How can a small helical protein hold on to a surface where exposed hydrophobic side chains lie beside a cluster of arginines? This site on a Band 7 domain-containing protein from Arenimonas asks a binder to cover nonpolar patches while accommodating the charges around them. All structures and binding effects described here come from computation, and none is an experimental observation.

Target sequence: MNISALLPDASSPLSTLSWLTGLRRVADNTAVSVRRLGRFHRALGPGWHWTLPAVEQVGAPVALTGHRLHIGAADARAELYYQILDPAQVGPDLDVVDDFVAAEAAAALANLPAHRRTDELLKEAVNLRLAGHGVRAIRCRLTA

Starting minibinder, 64 residues: SPELARAFRRFVVEKVAEFKGQGYSVDQVKDKTREAVFDFMEAQGGPLEVSYAAYRLIQALAEA

Predicted structure:
Amino acid sequence: MNISALLPDASSPLSTLSWLTGLRRVADNTAVSVRRLGRFHRALGPGWHWTLPAVEQVGAPVALTGHRLHIGAADARAELYYQILDPAQVGPDLDVVDDFVAAEAAAALANLPAHRRTDELLKEAVNLRLAGHGVRAIRCRLTA
Amino acid sequence: SPELARAFRRFVVEKVAEFKGQGYSVDQVKDKTREAVFDFMEAQGGPLEVSYAAYRLIQALAEA
């Protein structure tokens, strides 16, 4: 049975019924957001947690293993490998973390002049923008 | 596989000790070990397979 499929898509009727199942398990290598009245409240990492079923809505699972993105800006393209190190620090962006990281990485790439575009300098620039957001670029590879 | 998991944990412990011994800061040890782990797993065909627990271990060992 896919518990996360019932809860991430919960509407008002399903949220009302979920107070009966306050105990929740988050699968290994996943995290979920918890919202109250549509507002981000906290992130849950792997393991068992208690939620307030009538009050809290659990989001879709987000992978905590490696993420690979293809980014582009102006006339340059790169691959970015990143990882979520602390889903609580990602905060409200957890549900859209790929989009968040892609936007920050594209901005970093756009701000690098062509003569300073190397894999290492791009990684440093991306990580400067990502600082404090609970994610980290592990490897950047310029592809064009 | 249990053999890969054991080899991986040994690799992480050895790399953290190596970078600490070279005098890198805690943050540098974390970043350098994460890159070394990426390269280790890329040789196994799966750099995206690095678990969340693995990155938690790197952090704990670097900060110890």

On binder helix 2, Asp31, Glu35, Asp39 and Glu42 form salt bridges with target Arg136, Lys123, Arg139 and Arg141, respectively, while the binder's Arg34 and Phe38 rest against target Ile138. Binder Leu48 and Val50, in the following loop, and Tyr52 and Tyr55, on helix 3, complete the interface. Each round is compared with the parent sequence, meaning the best design so far.

Round 1. What happens on changing the binder's aspartate 31 to valine, valine 50 to methionine and tyrosine 52 to arginine?

Result: The combination is computed to be strongly unfavorable, and no reliable binding pose emerges. Valine cannot keep the salt bridge to target Arg136, and arginine probably suits target Pro46, Leu64, Leu85 and Pro87 less well than the tyrosine ring does.

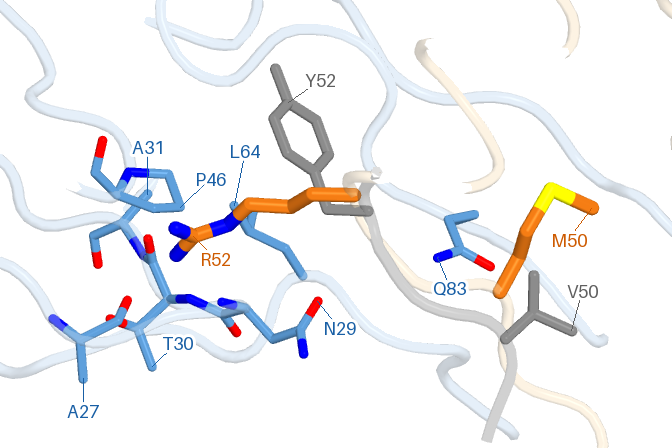
Tyrosine 52 to arginine and valine 50 to methionine near target Pro46, Leu64 and Gln83, with old side chains gray, new ones orange and target residues blue. Each close-up shows one of several predicted models, with close polar atoms joined by dashes; the discussion ignores those that don't recur across predictions.

Round 2. How does the binder fare with aspartate 39 to tryptophan, tyrosine 55 to glutamine and arginine 56 to tryptophan?

Result: These substitutions are computed to be highly unfavorable, leaving the binder's placement uncertain. Losing the charge paired with target Arg139 may contribute, as may adding two bulky rings.

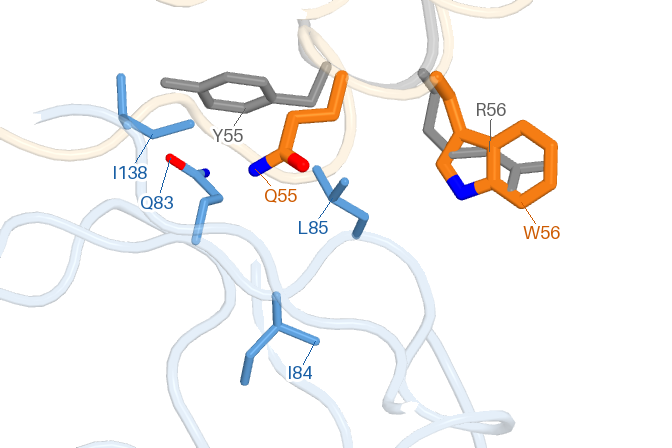
Tyrosine 55 to glutamine and arginine 56 to tryptophan beside target Gln83 and Leu85.

Round 3. What about arginine 34 to phenylalanine, tyrosine 52 to valine and arginine 56 to phenylalanine?

Result: Together they are computed to be very unfavorable, with no dependable pose. Valine is hydrophobic but may be too short to fill the tyrosine's place between target Leu64 and Leu85.

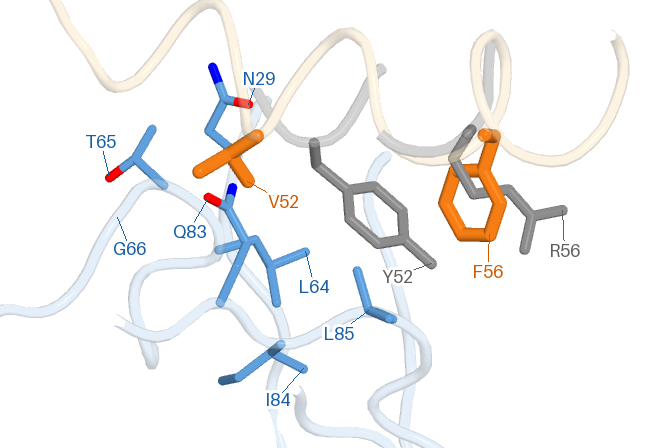
Tyrosine 52 to valine and arginine 56 to phenylalanine near target Asn29, Leu64 and Leu85.

Round 4. What follows from aspartate 31 to tyrosine, arginine 34 to tyrosine and tyrosine 55 to lysine?

Result: By a wide margin, the set is computed to be unfavorable. Both new tyrosines touch target Leu85 and Arg136, and binder Lys55 hydrogen-bonds to the target backbone. However, the binder shifts, and its acids change partners: Glu42 leaves target Arg141 for Arg139. New contacts evidently need not make up for old ones.

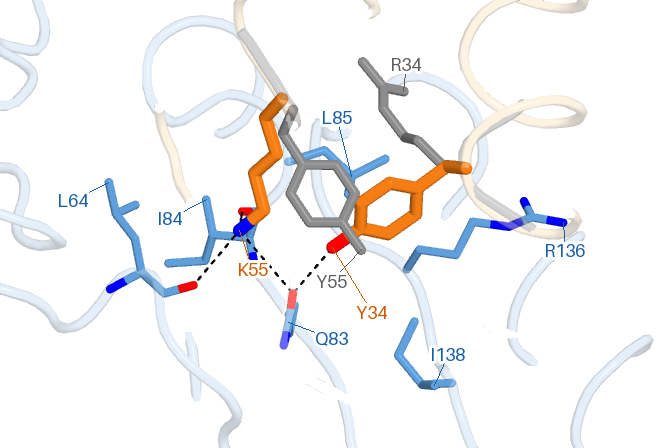
Tyrosine 55 to lysine and arginine 34 to tyrosine with target Gln83, Leu85 and Arg136.

Round 5. How does arginine 34 to tyrosine perform alongside glutamate 35 to glycine?

Result: The pair is computed to be favorable and enters the parent sequence. Tyrosine keeps the packing against target Leu85 and Ile138 and also lies against Arg136. Glycine's backbone hydrogen-bonds to target Arg139, while binder Asp31 takes over the bridge to target Lys123. Removing a positive charge beside target Arg136 may help, though neither substitution is tested alone.

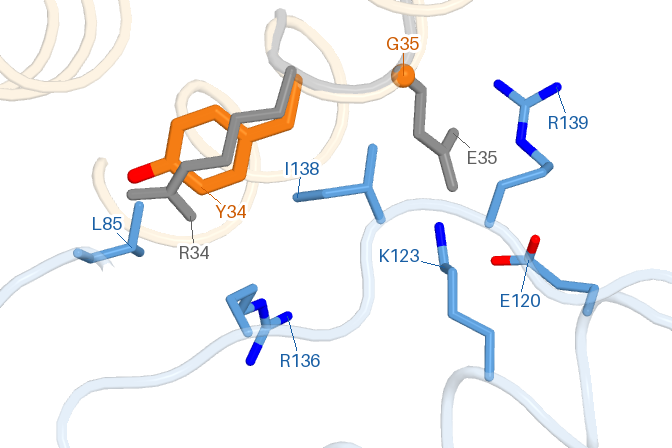
Arginine 34 to tyrosine and glutamate 35 to glycine near target Lys123, Arg136 and Arg139.

Round 6. What comes of glycine 35 to glutamate with tyrosine 55 to glutamate?

Result: This variant is computed to be strongly unfavorable and cannot be placed with confidence. It removes a ring lying on target Gln83 and Leu85 and adds two negative charges, but these effects cannot be separated.

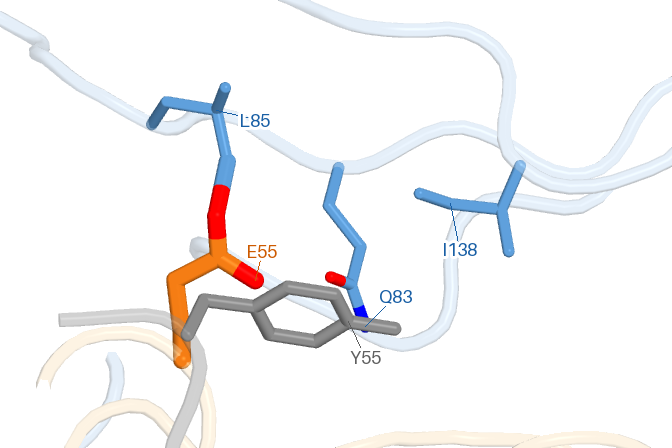
Tyrosine 55 to glutamate beside target Gln83, Leu85 and Ile138.

Round 7. What is the effect of leucine 48 to glutamine and, on helix 3, glutamine 59 to valine?

Result: The effect is computed to be highly unfavorable, and the pose becomes uncertain. Binder Gln59 only grazes the target, whereas Leu48 nestles against target Gly66, Arg68 and Tyr81, so the lost leucine seems the likelier cause.

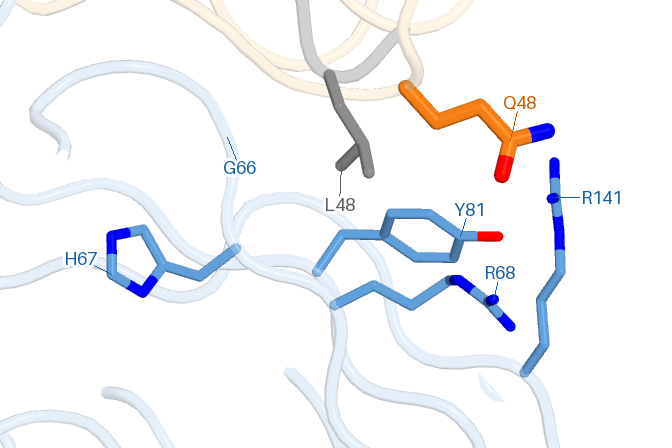
Leucine 48 to glutamine among target Gly66, Arg68 and Tyr81.

Round 8. How do glycine 35 to glutamine and phenylalanine 38 to methionine compare with the parent sequence?

Result: They are computed to be unfavorable. Phenylalanine spans target Tyr81, Ile138 and Arg139, but methionine reaches only Ile138. The glutamine makes little contact and the binder shifts, suggesting that a flexible chain seats the helix less well than a broad ring.

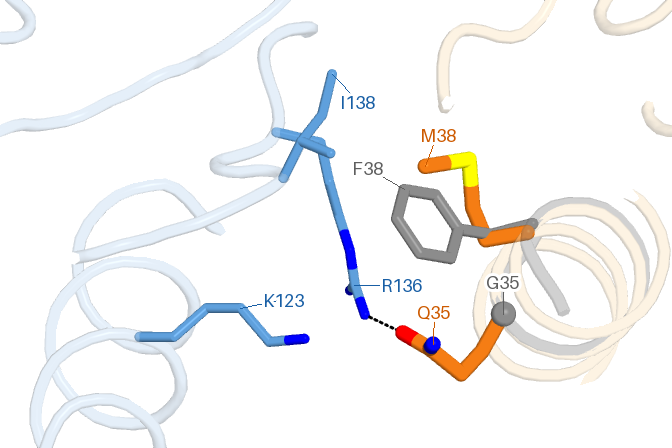
Phenylalanine 38 to methionine and glycine 35 to glutamine with target Lys123, Arg136 and Ile138.

Round 9. What happens with leucine 48 to proline and arginine 56 to aspartate?

Result: Here the change is computed to be very unfavorable. Proline, which has no backbone NH, loses leucine's hydrogen bond to target Gly66 and merely brushes Tyr81. That probably matters more than losing arginine's faint contact with target Leu85.

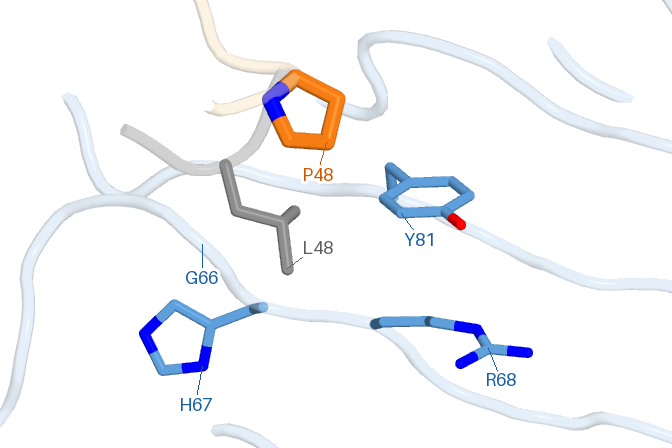
Leucine 48 to proline beside target Gly66, Arg68 and Tyr81.

Round 10. What about phenylalanine 38 to methionine with leucine 48 to valine?

Result: Although both stay hydrophobic, the pair is computed to be strongly unfavorable. No trustworthy pose remains. Both original side chains meet target Tyr81, so shape and reach appear to matter there.

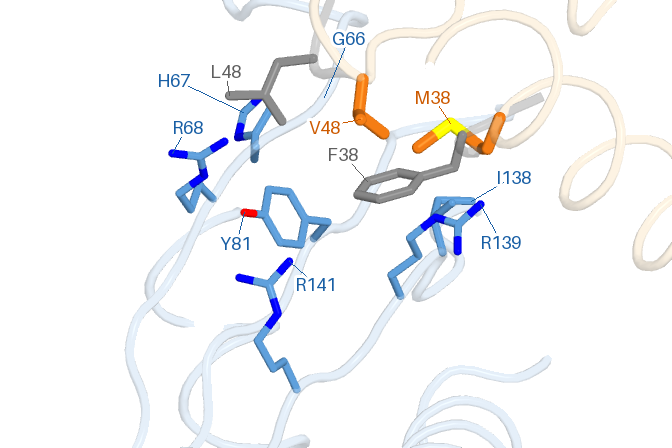
Phenylalanine 38 to methionine and leucine 48 to valine around target Arg68, Tyr81 and Ile138.

Round 11. What follows from tyrosine 34 to arginine, glycine 35 to glutamate and, in the loop, glycine 46 to lysine?

Result: The trio is computed to be favorable, giving a new parent sequence. Two substitutions restore starting residues, and binder Glu35 again pairs with target Lys123. Binder Lys46 is now the only difference from the start, so the gain over that design belongs to it. It has no lasting target contact to explain why.

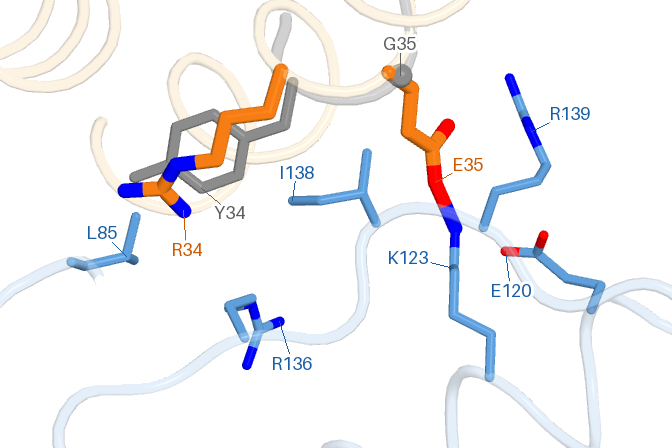
Tyrosine 34 to arginine and glycine 35 to glutamate near target Glu120, Lys123 and Arg136.

Round 12. How does the binder respond to arginine 34 to lysine, leucine 48 to proline and arginine 56 to glycine?

Result: The set is computed to be highly unfavorable, with no reliable placement. Proline may again break the backbone pairing with target Gly66, and glycine could loosen helix 3.

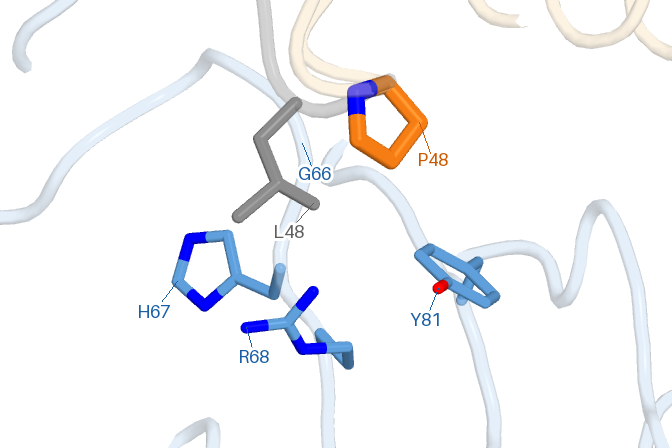
Leucine 48 to proline with target Gly66, His67, Arg68 and Tyr81.

Round 13. What comes of leucine 48 to glutamine, valine 50 to glutamine and tyrosine 55 to methionine?

Result: Taken together, these are computed to be unfavorable. Position 48 loses its bond to target Gly66 and most of its packing, a plausible cause. Position 50 keeps its backbone bond to target Gln83, while methionine preserves tyrosine's packing without its hydrogen bond.

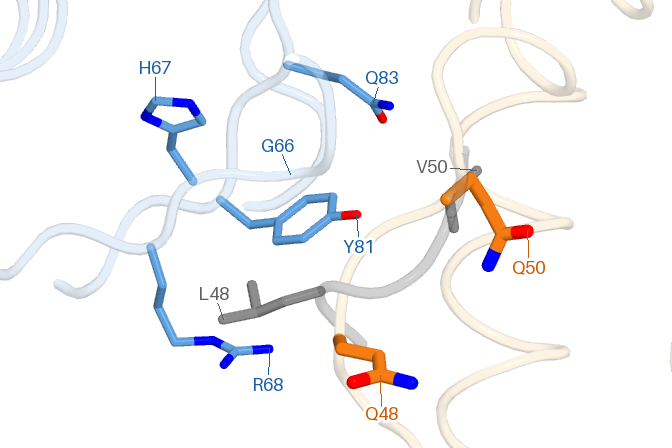
Leucine 48 to glutamine and valine 50 to glutamine near target Arg68, Tyr81 and Gln83.

Round 14. What is the effect of glutamate 35 to alanine and lysine 46 to aspartate?

Result: It is computed to be unfavorable. Alanine trades the salt bridge with target Lys123 for a backbone hydrogen bond to Arg139. Binder position 46 still makes no persistent contact, so any effect of its charge reversal is presumably indirect.

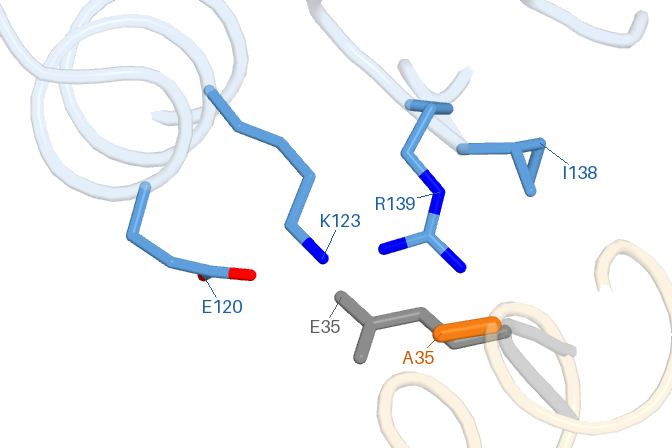
Glutamate 35 to alanine beside target Glu120, Lys123 and Arg139.

Round 15. How do glutamate 35 to lysine and tyrosine 52 to phenylalanine fare?

Result: The two are computed to be strongly unfavorable, and the bound arrangement is unclear. The new lysine may repel target Lys123, but the missing tyrosine hydroxyl could also count.

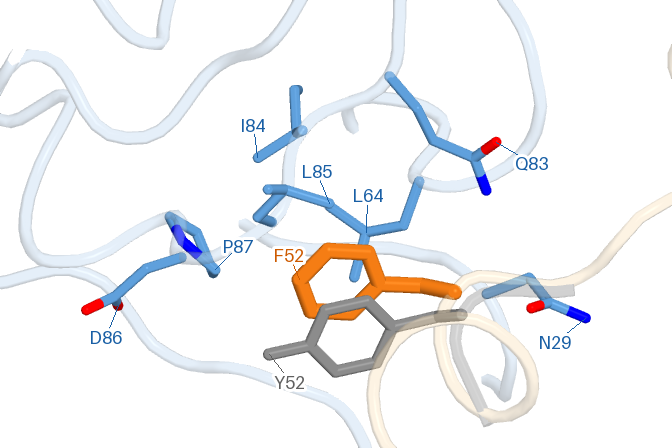
Tyrosine 52 to phenylalanine among target Asn29, Leu64, Leu85 and Pro87.

Round 16. What happens with aspartate 39 to glutamate and arginine 56 to lysine?

Result: The exchange is computed to be roughly neutral, and the parent sequence stands. The longer acid still pairs with target Arg139, and lysine skims target Leu85 as arginine does. Charge seems to matter more here than exact length.

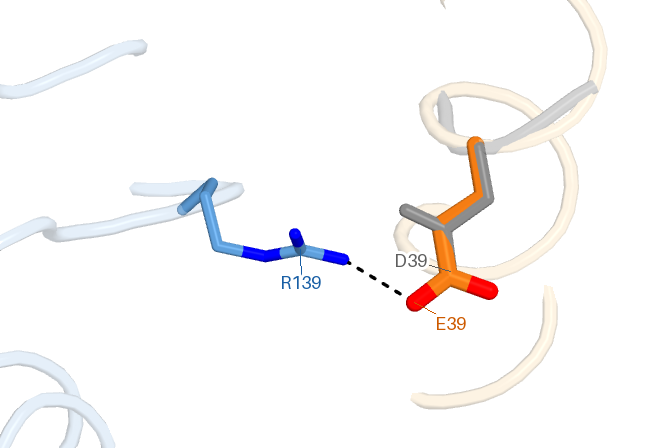
Aspartate 39 to glutamate facing target Arg139.

Round 17. What about phenylalanine 38 to aspartate with valine 50 to glutamine?

Result: This pairing is computed to be very unfavorable. Aspartate gains a salt bridge to target Arg139 but gives up the packing on Ile138. Position 50 hydrogen-bonds to target Tyr81 instead of Gln83, and binder Glu42 loses target Arg141. An extra charge pair appears a poor replacement for aromatic packing.

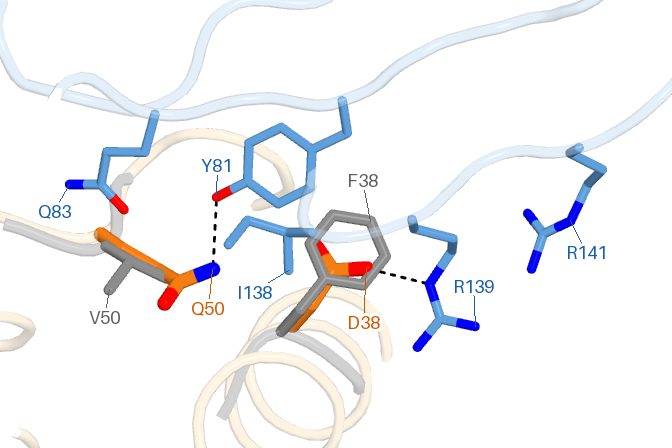
Phenylalanine 38 to aspartate and valine 50 to glutamine near target Tyr81, Gln83 and Arg139.

Round 18. What follows from phenylalanine 8 to valine, on helix 1, with tyrosine 55 to glutamate?

Result: The combination is computed to be favorable, and both substitutions are kept. Glutamate loses tyrosine's contacts with target Gln83 but still lies on Leu85. Binder Val50 now packs against target Gln83, and binder Arg34 and Gln59 engage target Leu85. Position 8 has no stable target contact before or after. The same glutamate appears in the unfavorable round 6, so its effect may depend on the surrounding sequence, or binder Val8 may supply the gain.

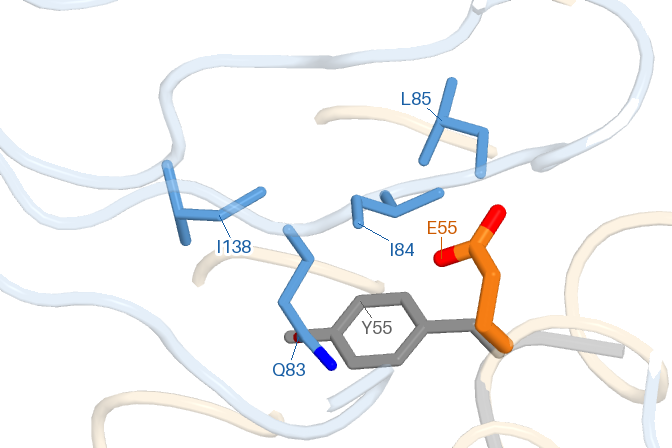
Tyrosine 55 to glutamate with target Gln83, Ile84 and Leu85.

The best design overall carries phenylalanine 8 to valine, glycine 46 to lysine and tyrosine 55 to glutamate. It is computed to be far more favorable than the start, with a confidently predicted interface.

Final sequence: SPELARAVRRFVVEKVAEFKGQGYSVDQVKDKTREAVFDFMEAQGKPLEVSYAAERLIQALAEA

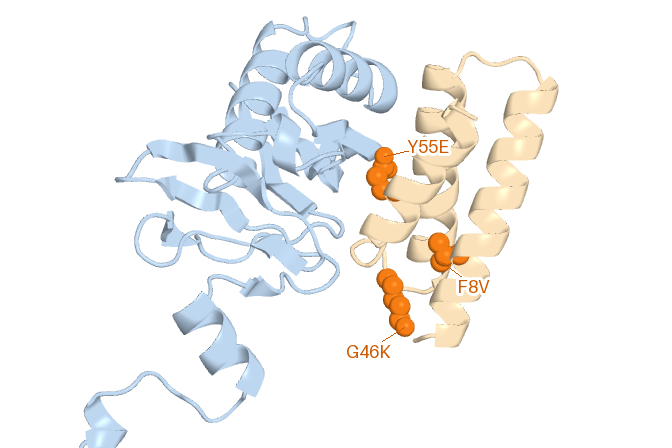
The whole final complex, with the target pale blue, the binder pale orange and side chains that differ from the start as orange spheres.

The predictions favor a binder with three packing anchors: an aromatic Phe38 across target Tyr81, Ile138 and Arg139; Leu48 against target Arg68 and Tyr81, with its backbone bonded to target Gly66; and Tyr52 among target Pro46, Leu64 and Pro87. Around these, they favor acids at binder positions 31, 35, 39 and 42 facing the target's arginines and lysine, with either acid tolerated at 39. Binder positions 34, 35 and 55 allow alternatives in some combinations. Because substitutions come in groups, these individual preferences remain inferences. The predictions argue against shrinking the anchors, replacing them with charged or amide side chains, placing proline at 48, or giving up established packing for another salt bridge.